Changing a minibinder against an ArsR family regulator

The target is a DNA-binding transcriptional ArsR family regulator from Streptomonospora.

Target sequence: MLTSEQRLAAIQRLGRALADPTRCRLLLALLEGPDYPAHLAEQLGLTRQNVSNHLACLRECGLVATTARGRQVSYQLVDAALVHALEDLLRVVWGVAQEHLPPGETTPVAAG

Starting binder sequence: GIVEAFRALSEADQKELADRAERRLGPKSAIVIAARGYYIVRKLGQDPEPSARKLRRALAENPDEEREFEALLREVQ

Here is the predicted structure of the unmutated complex.
Amino acid sequence: MLTSEQRLAAIQRLGRALADPTRCRLLLALLEGPDYPAHLAEQLGLTRQNVSNHLACLRECGLVATTARGRQVSYQLVDAALVHALEDLLRVVWGVAQEHLPPGETTPVAAG
Amino acid sequence: GIVEAFRALSEADQKELADRAERRLGPKSAIVIAARGYYIVRKLGQDPEPSARKLRRALAENPDEEREFEALLREVQ
Repeated sequence: MLTSEQRLAAIQRLGRALADPTRCRLLLALLEGPDYPAHLAEQLGLTRQNVSNHLACLRECGLVATTARGRQVSYQLVDAALVHALEDLLRVVWGVAQEHLPPGETTPVAAG
Repeated sequence: GIVEAFRALSEADQKELADRAERRLGPKSAIVIAARGYYIVRKLGQDPEPSARKLRRALAENPDEEREFEALLREVQ
């Protein structure tokens, strides 16, 4: 059971992870299922170094886990509970986004 | 194959299969995570084909769990 302080720290860490567009794109790609950094980089049009750096951050935040596959490392969402949590968040945010999309919001497809 | 049979299930049956698979294989199973990802992505209105490829890979990489998943699939069909 987490203390009130531990719960606050956990939710803030989650918020910081989700504030970055690249980490969000990686989480959404991993929502589709486990994958490798090279495939994620190709799928998202990002460098392998950029993907690896963000995956390390997500792993440190406790949102993704790794499995060794020979010389490669597969990444996945840490738990099926997170798959459900992302679905619930997206369903809530999707409804709000359809009604109240912020005027300055742009797609995060810019280089870099 | 297994992925094609899974694809053909209704969303409700895909969820039921994923629920049973989670009880059998655990919430950290790559197969469970990919199976849930498939129907959730589809439910969100997005193309589930990347999830299908990832489920196929998870099955191929985990043959003991693949057999369990296939048995559960037959029960839901």

All structures and binding effects described here are computed predictions, and none has been measured.

Round 1. What does Ala30→Pro do at the start of the binder's third helix? Prediction: it stabilizes the complex, and the variant becomes the incumbent, the best design so far. Ala30 only grazes the target's Pro34 and Gln76. Proline stays just as light while also brushing Arg69, and the binder's Ile33 gains packing against the target's Ala80 and Val83. Proline often suits a helix's first turn, so it may help by steadying this segment.

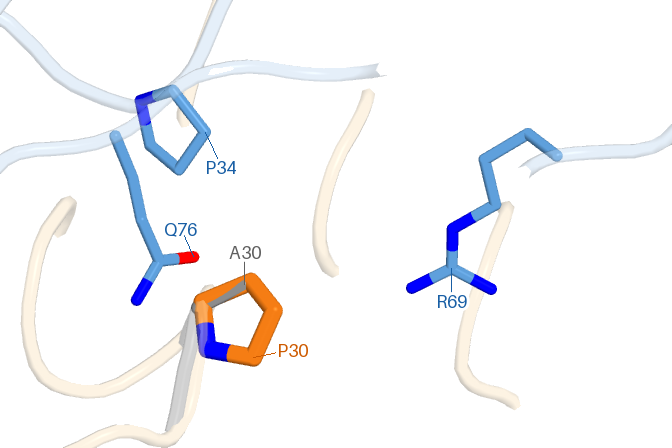
Ala30→Pro near the target's Pro34, Arg69 and Gln76, with the old side chain gray, the new one orange and target residues blue. In every panel, a dashed line is a polar contact in that particular model; the text counts only contacts that most of the models share.

Round 2. How does Ile40→Glu, in the binder's third helix, fare? Prediction: a large loss, with no reliable placement of the binder. Ile40 rests against the target's Leu31, Val83 and Glu87. Glutamate would put a charge against two hydrophobic side chains and beside another acid, which probably explains the result.

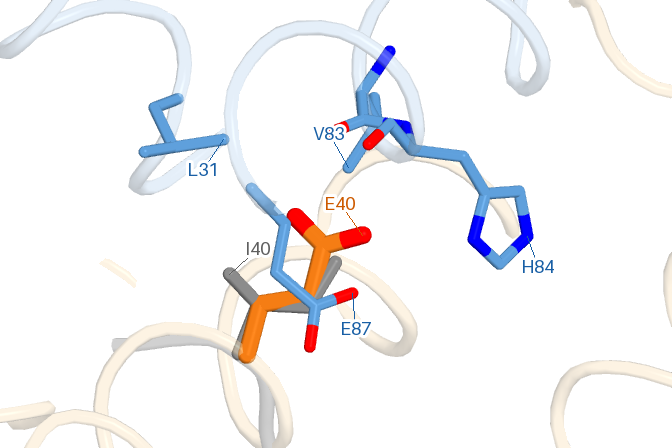
Ile40→Glu overlaid on the earlier pose, with the target's Leu31, Val83, His84 and Glu87.

Round 3. What follows from Ile33→Phe/Ala34→Glu in the same helix? Prediction: the pair strongly destabilizes the complex, leaving its arrangement uncertain. Ile33 nestles among the target's Pro34, Gln76, Asp79, Ala80 and Val83, while Ala34 skims Glu32, Gly33 and Pro34. A rigid ring may not fit the first site, and a longer, acidic side chain may crowd the second. Either change could be responsible.

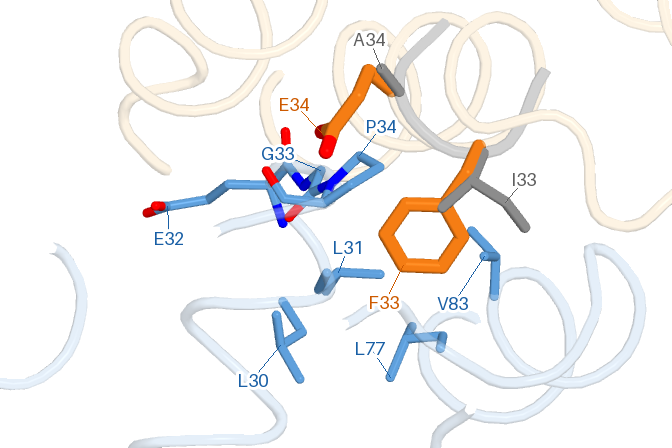
Ile33→Phe/Ala34→Glu overlaid on the earlier pose, with target residues including Glu32, Pro34 and Val83.

Round 4. What about Pro27→Lys/Lys54→Asn, in a binder loop and the fourth helix? Prediction: the calculation strongly disfavors the pair and finds no dependable binding arrangement. Pro27 lies against the target's Asp79 and shares a backbone hydrogen bond with Ala80. Lys54 forms salt bridges with the target's Glu32 and Asp35 and hydrogen bonds to the Ala29 backbone. Short, neutral asparagine cannot supply those bridges, though losing proline's rigidity may also matter.

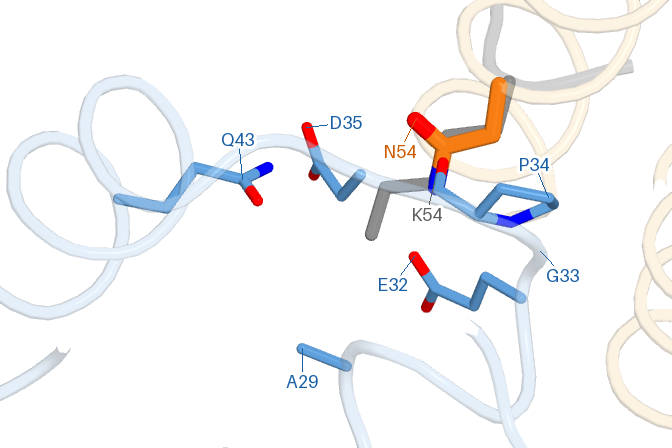
Lys54→Asn, with target residues including Ala29, Glu32 and Asp35.

Round 5. What happens when Glu61→Arg reverses a charge in the binder's fourth helix? Prediction: the variant binds worse. Glu61 hydrogen bonds to the target's Tyr36 and has a backbone hydrogen bond with Arg69. Arginine keeps a bond to Tyr36 and packs against both residues, but the backbone bond disappears. A positive side chain is probably a poorer neighbor for Arg69 than an acid.

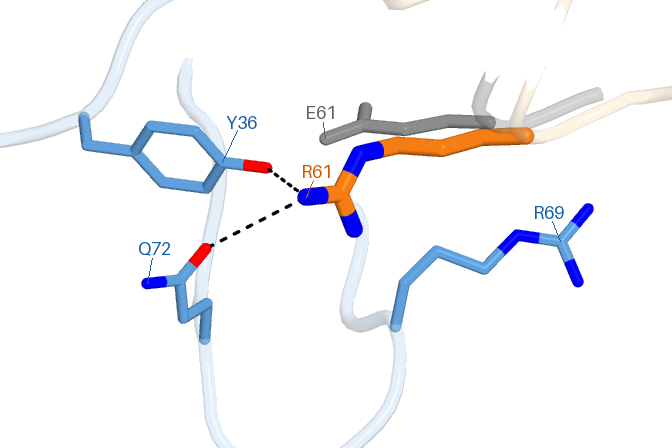
Glu61→Arg beside the target's Tyr36, Arg69 and Gln72.

Round 6. How does Pro50→Arg, earlier in that helix, affect the complex? Prediction: a gain, making this the incumbent. Pro50 simply leans on the target's Glu32. Arginine keeps that contact, adds a salt bridge to it and reaches Gln43, while the binder's Arg57 gains a hydrogen bond to the target's Pro34 backbone. Another positive charge seems to suit this acidic patch.

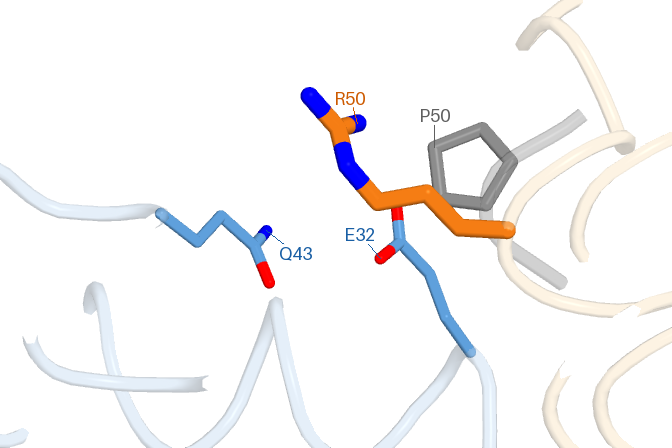
Pro50→Arg with the target's Glu32 and Gln43.

Round 7. What comes of Glu22→Asp/Ile33→Val, which shortens side chains in the binder's second and third helices? Prediction: the effect is negative. Asp22 avoids the close approach that Glu22 makes to the target's like-charged Asp79. However, Val33 packs only against the target's Gln76, whereas isoleucine covers Pro34, Asp79, Ala80 and Val83. The lost hydrophobic packing is the likelier cause, although the changes are not tested separately.

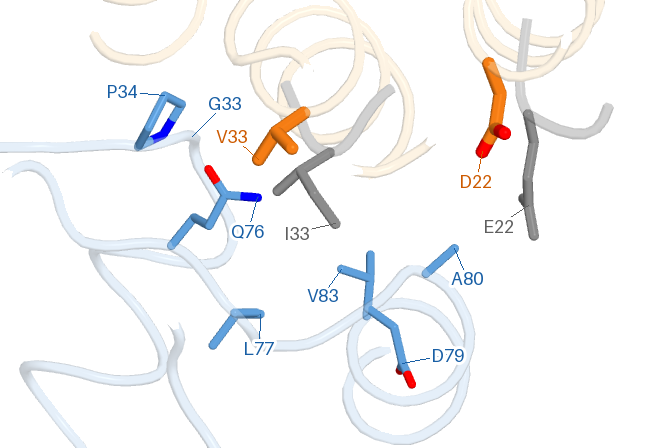
Glu22→Asp/Ile33→Val, with target residues including Pro34, Gln76, Asp79, Ala80 and Val83.

Round 8. And Glu11→Asp/Arg36→Trp, in the same two helices? Prediction: the pair binds better and takes over as the incumbent. Position 11 has no lasting target contact with either acid. Trp36 gives up arginine's hydrogen bond to the target's His84 but still packs against it. The binder's Ile40 now also meets His84, and its Leu44 meets Arg91. Binder Lys28 and Lys43 lose salt bridges to Asp79 and Glu87, though Lys43 also escapes the like charge of Arg91. Tryptophan's broad ring plausibly suits the histidine, but its contribution is not isolated.

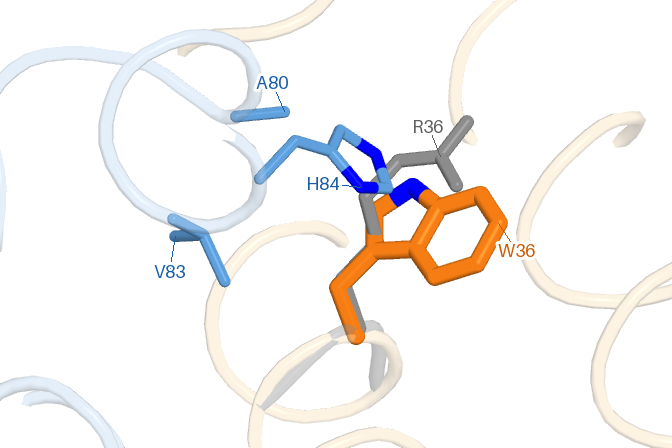
Arg36→Trp with the target's Ala80, Val83 and His84.

Round 9. What does Pro30→Phe do at the head of the binder's third helix? Prediction: it destabilizes the complex. Where proline makes only glancing contacts, phenylalanine packs against the target's Pro34, Thr67, Ser74 and Gln76, and the binder's Lys28 regains its salt bridge with Asp79. More contact need not mean better predicted binding: a large nonpolar ring may be ill suited to this mostly polar surface.

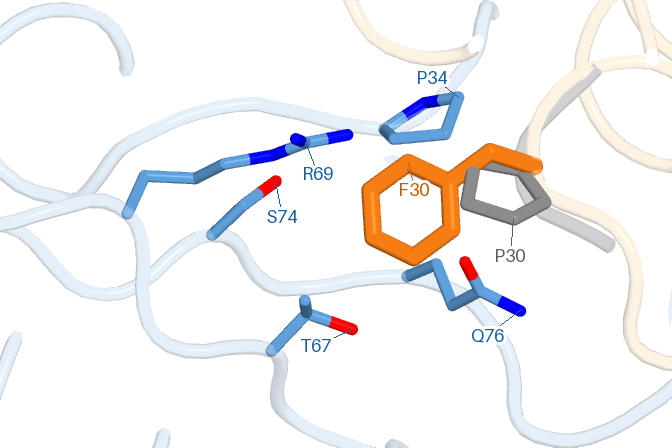
Pro30→Phe among the target's Pro34, Thr67, Arg69, Ser74 and Gln76.

Round 10. How does Gly45→Ser, in the loop after the binder's third helix, turn out? Prediction: the effect is strongly negative. Neither residue keeps a contact with the target. Elsewhere, the binder's Leu44 loses the target's Arg91 and its Glu22 approaches the like-charged Asp79, while its Lys28 and Ile40 gain contacts. These shifts do not readily explain so large a loss. The turn may need a backbone shape that glycine adopts more easily.

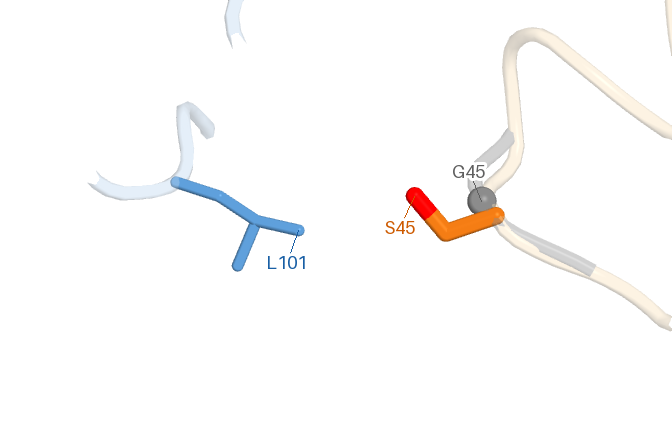
Gly45→Ser, with the old binder overlaid on the new pose and the target's Leu101 shown.

Round 11. What is the effect of Ser51→His/Lys54→His in the binder's fourth helix? Prediction: a large loss, with no trustworthy model of the complex. Ser51 hydrogen bonds to the backbone of the target's Glu32, and Lys54 bridges Glu32 and Asp35. Histidine is bulkier than serine and lacks lysine's reach and dependable charge, so either change could disrupt this network.

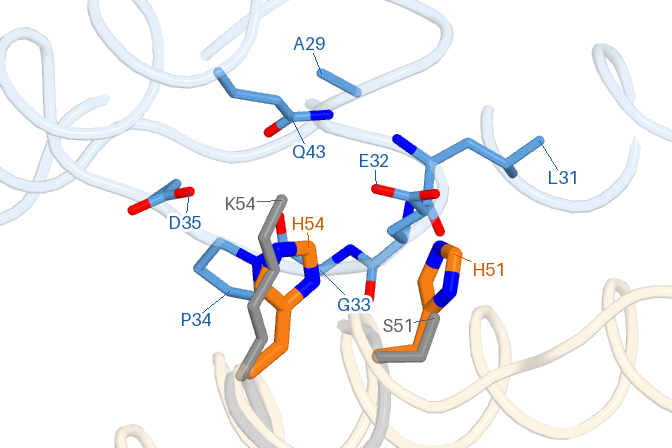
Ser51→His/Lys54→His overlaid on the earlier pose, with target residues including Ala29, Glu32 and Asp35.

Round 12. How does the binder respond to Lys54→Tyr alone? Prediction: it binds far worse and cannot be placed with confidence. Tyrosine offers a ring and a hydroxyl, but no positive charge for the target's Glu32 and Asp35. This single change suggests that Lys54 is an anchor, consistent with rounds 4 and 11.

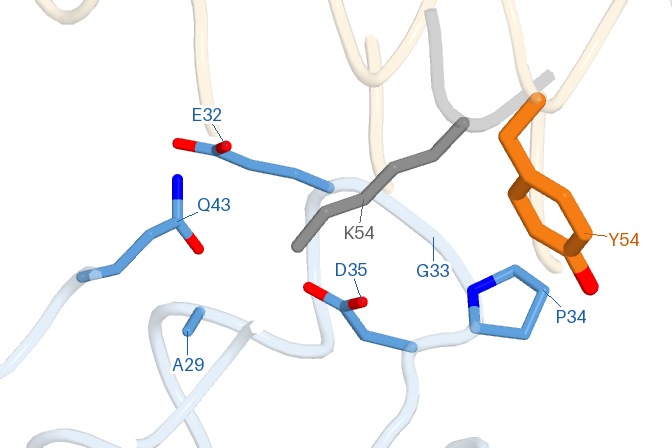
Lys54→Tyr, with target residues including Ala29, Glu32 and Asp35.

Round 13. What does Ile40→Glu do now that the binder carries Arg50 and Trp36? Prediction: it greatly destabilizes the complex, again leaving no convincing pose. Ile40 at this stage sits against the target's Val83, His84 and Glu87. As in round 2, burying an acid next to Glu87 is the likely problem.

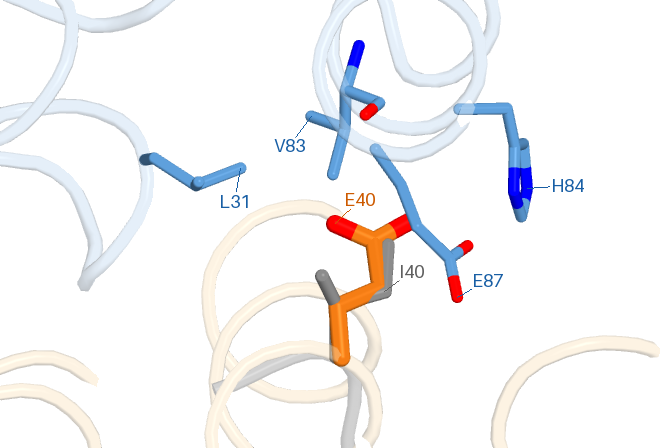
Ile40→Glu overlaid on the incumbent's pose, with the target's Leu31, Val83, His84 and Glu87.

Round 14. Where does Ala34→Val/Arg57→His, in the binder's third and fourth helices, lead? Prediction: the pair is heavily disfavored. Arg57 forms a salt bridge with the target's Asp35 and lies against Tyr36, whereas His57 holds no lasting contact. Val34 presses on the target's Gly33 and Pro34, which alanine only brushes, and the binder's Ile33, Ile40 and Leu44 each lose a packing partner. Both the missing charge and crowding by valine could contribute.

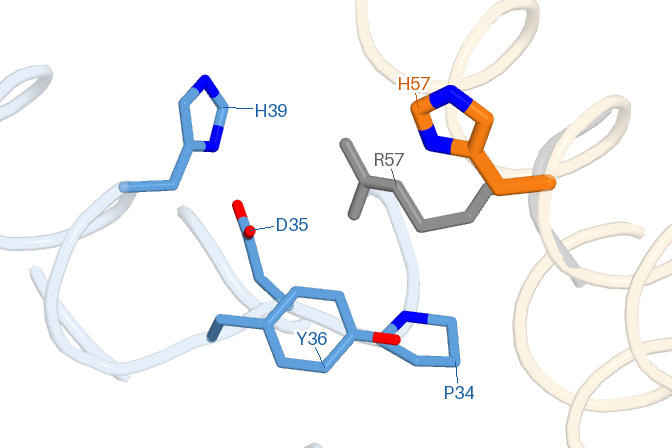
Arg57→His near the target's Pro34, Asp35, Tyr36 and His39.

Round 15. What about Ser29→Asn/Pro30→Thr, where a binder loop enters the third helix? Prediction: the effect is positive, and the pair is kept in the incumbent. Asn29, like serine, only grazes the target's Gln76. Thr30 replaces proline's light contacts with packing against Pro34 and a hydrogen bond to Gln76. The binder's Ala34 also settles against Pro34, and its Lys28 regains the salt bridge to Asp79. A small polar side chain appears to suit position 30, though Asn29 may share the credit.

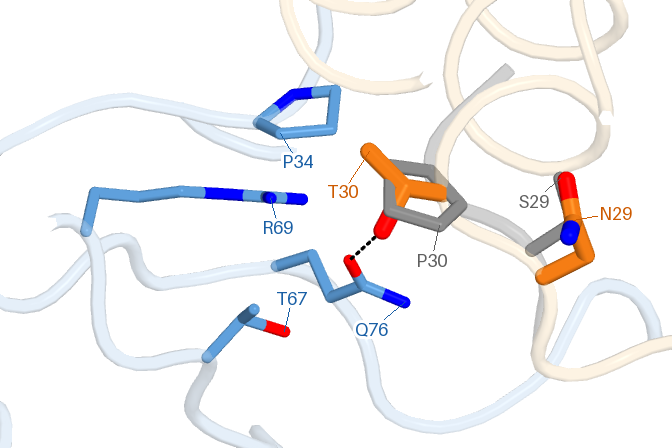
Ser29→Asn/Pro30→Thr with the target's Pro34, Thr67, Arg69 and Gln76.

Round 16. How does Lys43→Arg/Glu61→Tyr, in the binder's third and fourth helices, compare? Prediction: the variant binds worse. Lys43 only skims the target's Glu87, while Arg43 comes close to the like-charged Arg91. Tyr61 still packs against the target's Arg69 but loses glutamate's salt bridge and backbone hydrogen bond there, along with the bond to Tyr36. Both changes plausibly worsen the charge match, despite a new hydrogen bond from the binder's Thr30 to Arg69.

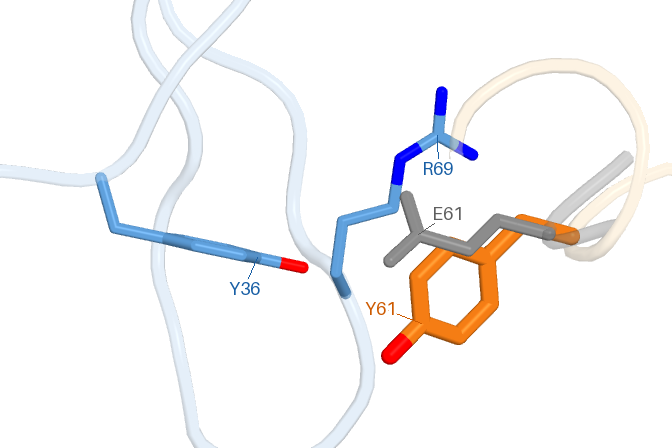
Glu61→Tyr beside the target's Tyr36 and Arg69.

Round 17. What does Val32→Trp do in the binder's third helix? Prediction: a large loss, with the binder's placement unresolved. Val32 makes only slight contact with the target's Ala80, so lost contact hardly explains this. The much larger ring may collide with the target or disturb the binder's own packing.

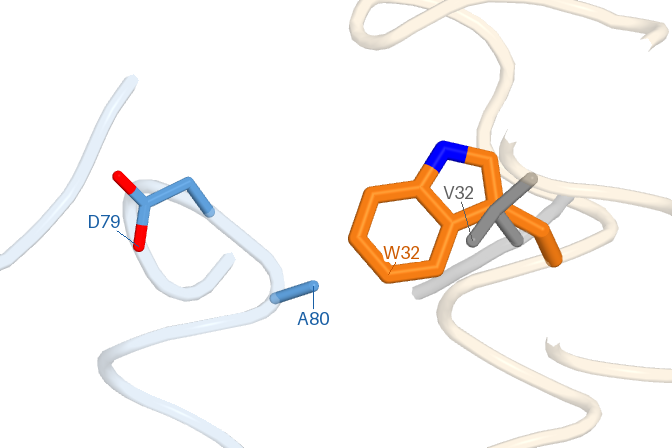
Val32→Trp near the target's Asp79 and Ala80.

The best design overall is the incumbent from round 15, carrying Glu11→Asp/Ser29→Asn/Ala30→Thr/Arg36→Trp/Pro50→Arg. It is predicted to bind far better than the starting design, with a confidently modelled interface.

Final binder sequence: GIVEAFRALSDADQKELADRAERRLGPKNTIVIAAWGYYIVRKLGQDPERSARKLRRALAENPDEEREFEALLREVQ

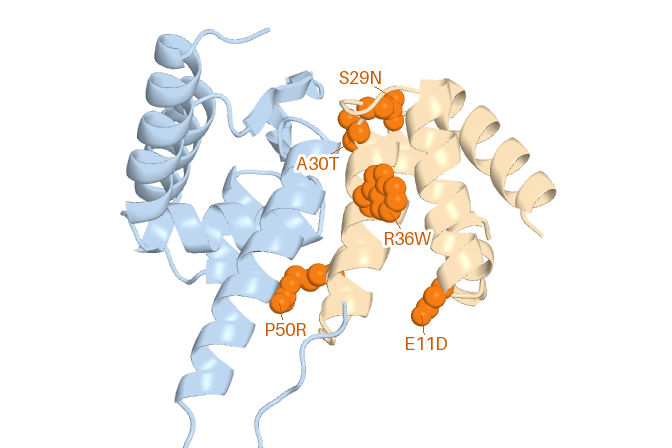
The final complex, with the target pale blue, the binder pale orange and side chains that differ from the start as orange spheres.

What does this target want from a binder? The predictions favor positive charge facing its Glu32 and Asp35, supplied by the binder's Arg50, Lys54 and Arg57, with small Ser51 bonding to the Glu32 backbone. Beside the target's Tyr36 and Arg69 they favor an acid, Glu61. Across the target's Pro34, Ala80, Val83 and His84 they favor hydrophobic packing from Ile33, Ile40 and probably Trp36. Near the target's Gln76, a compact hydrogen-bonding residue such as Thr30 appears to fit, while the binder's Pro27 and Lys28 hold the target's Asp79.

The calculations argue against an acid at binder position 40, arginine at 61, replacing Lys54 or Gly45, and large rings at 30 or 32. Less certainly, because these changes come in pairs, they discourage resizing Ile33, enlarging Ala34 or Ser51, and giving up Arg57.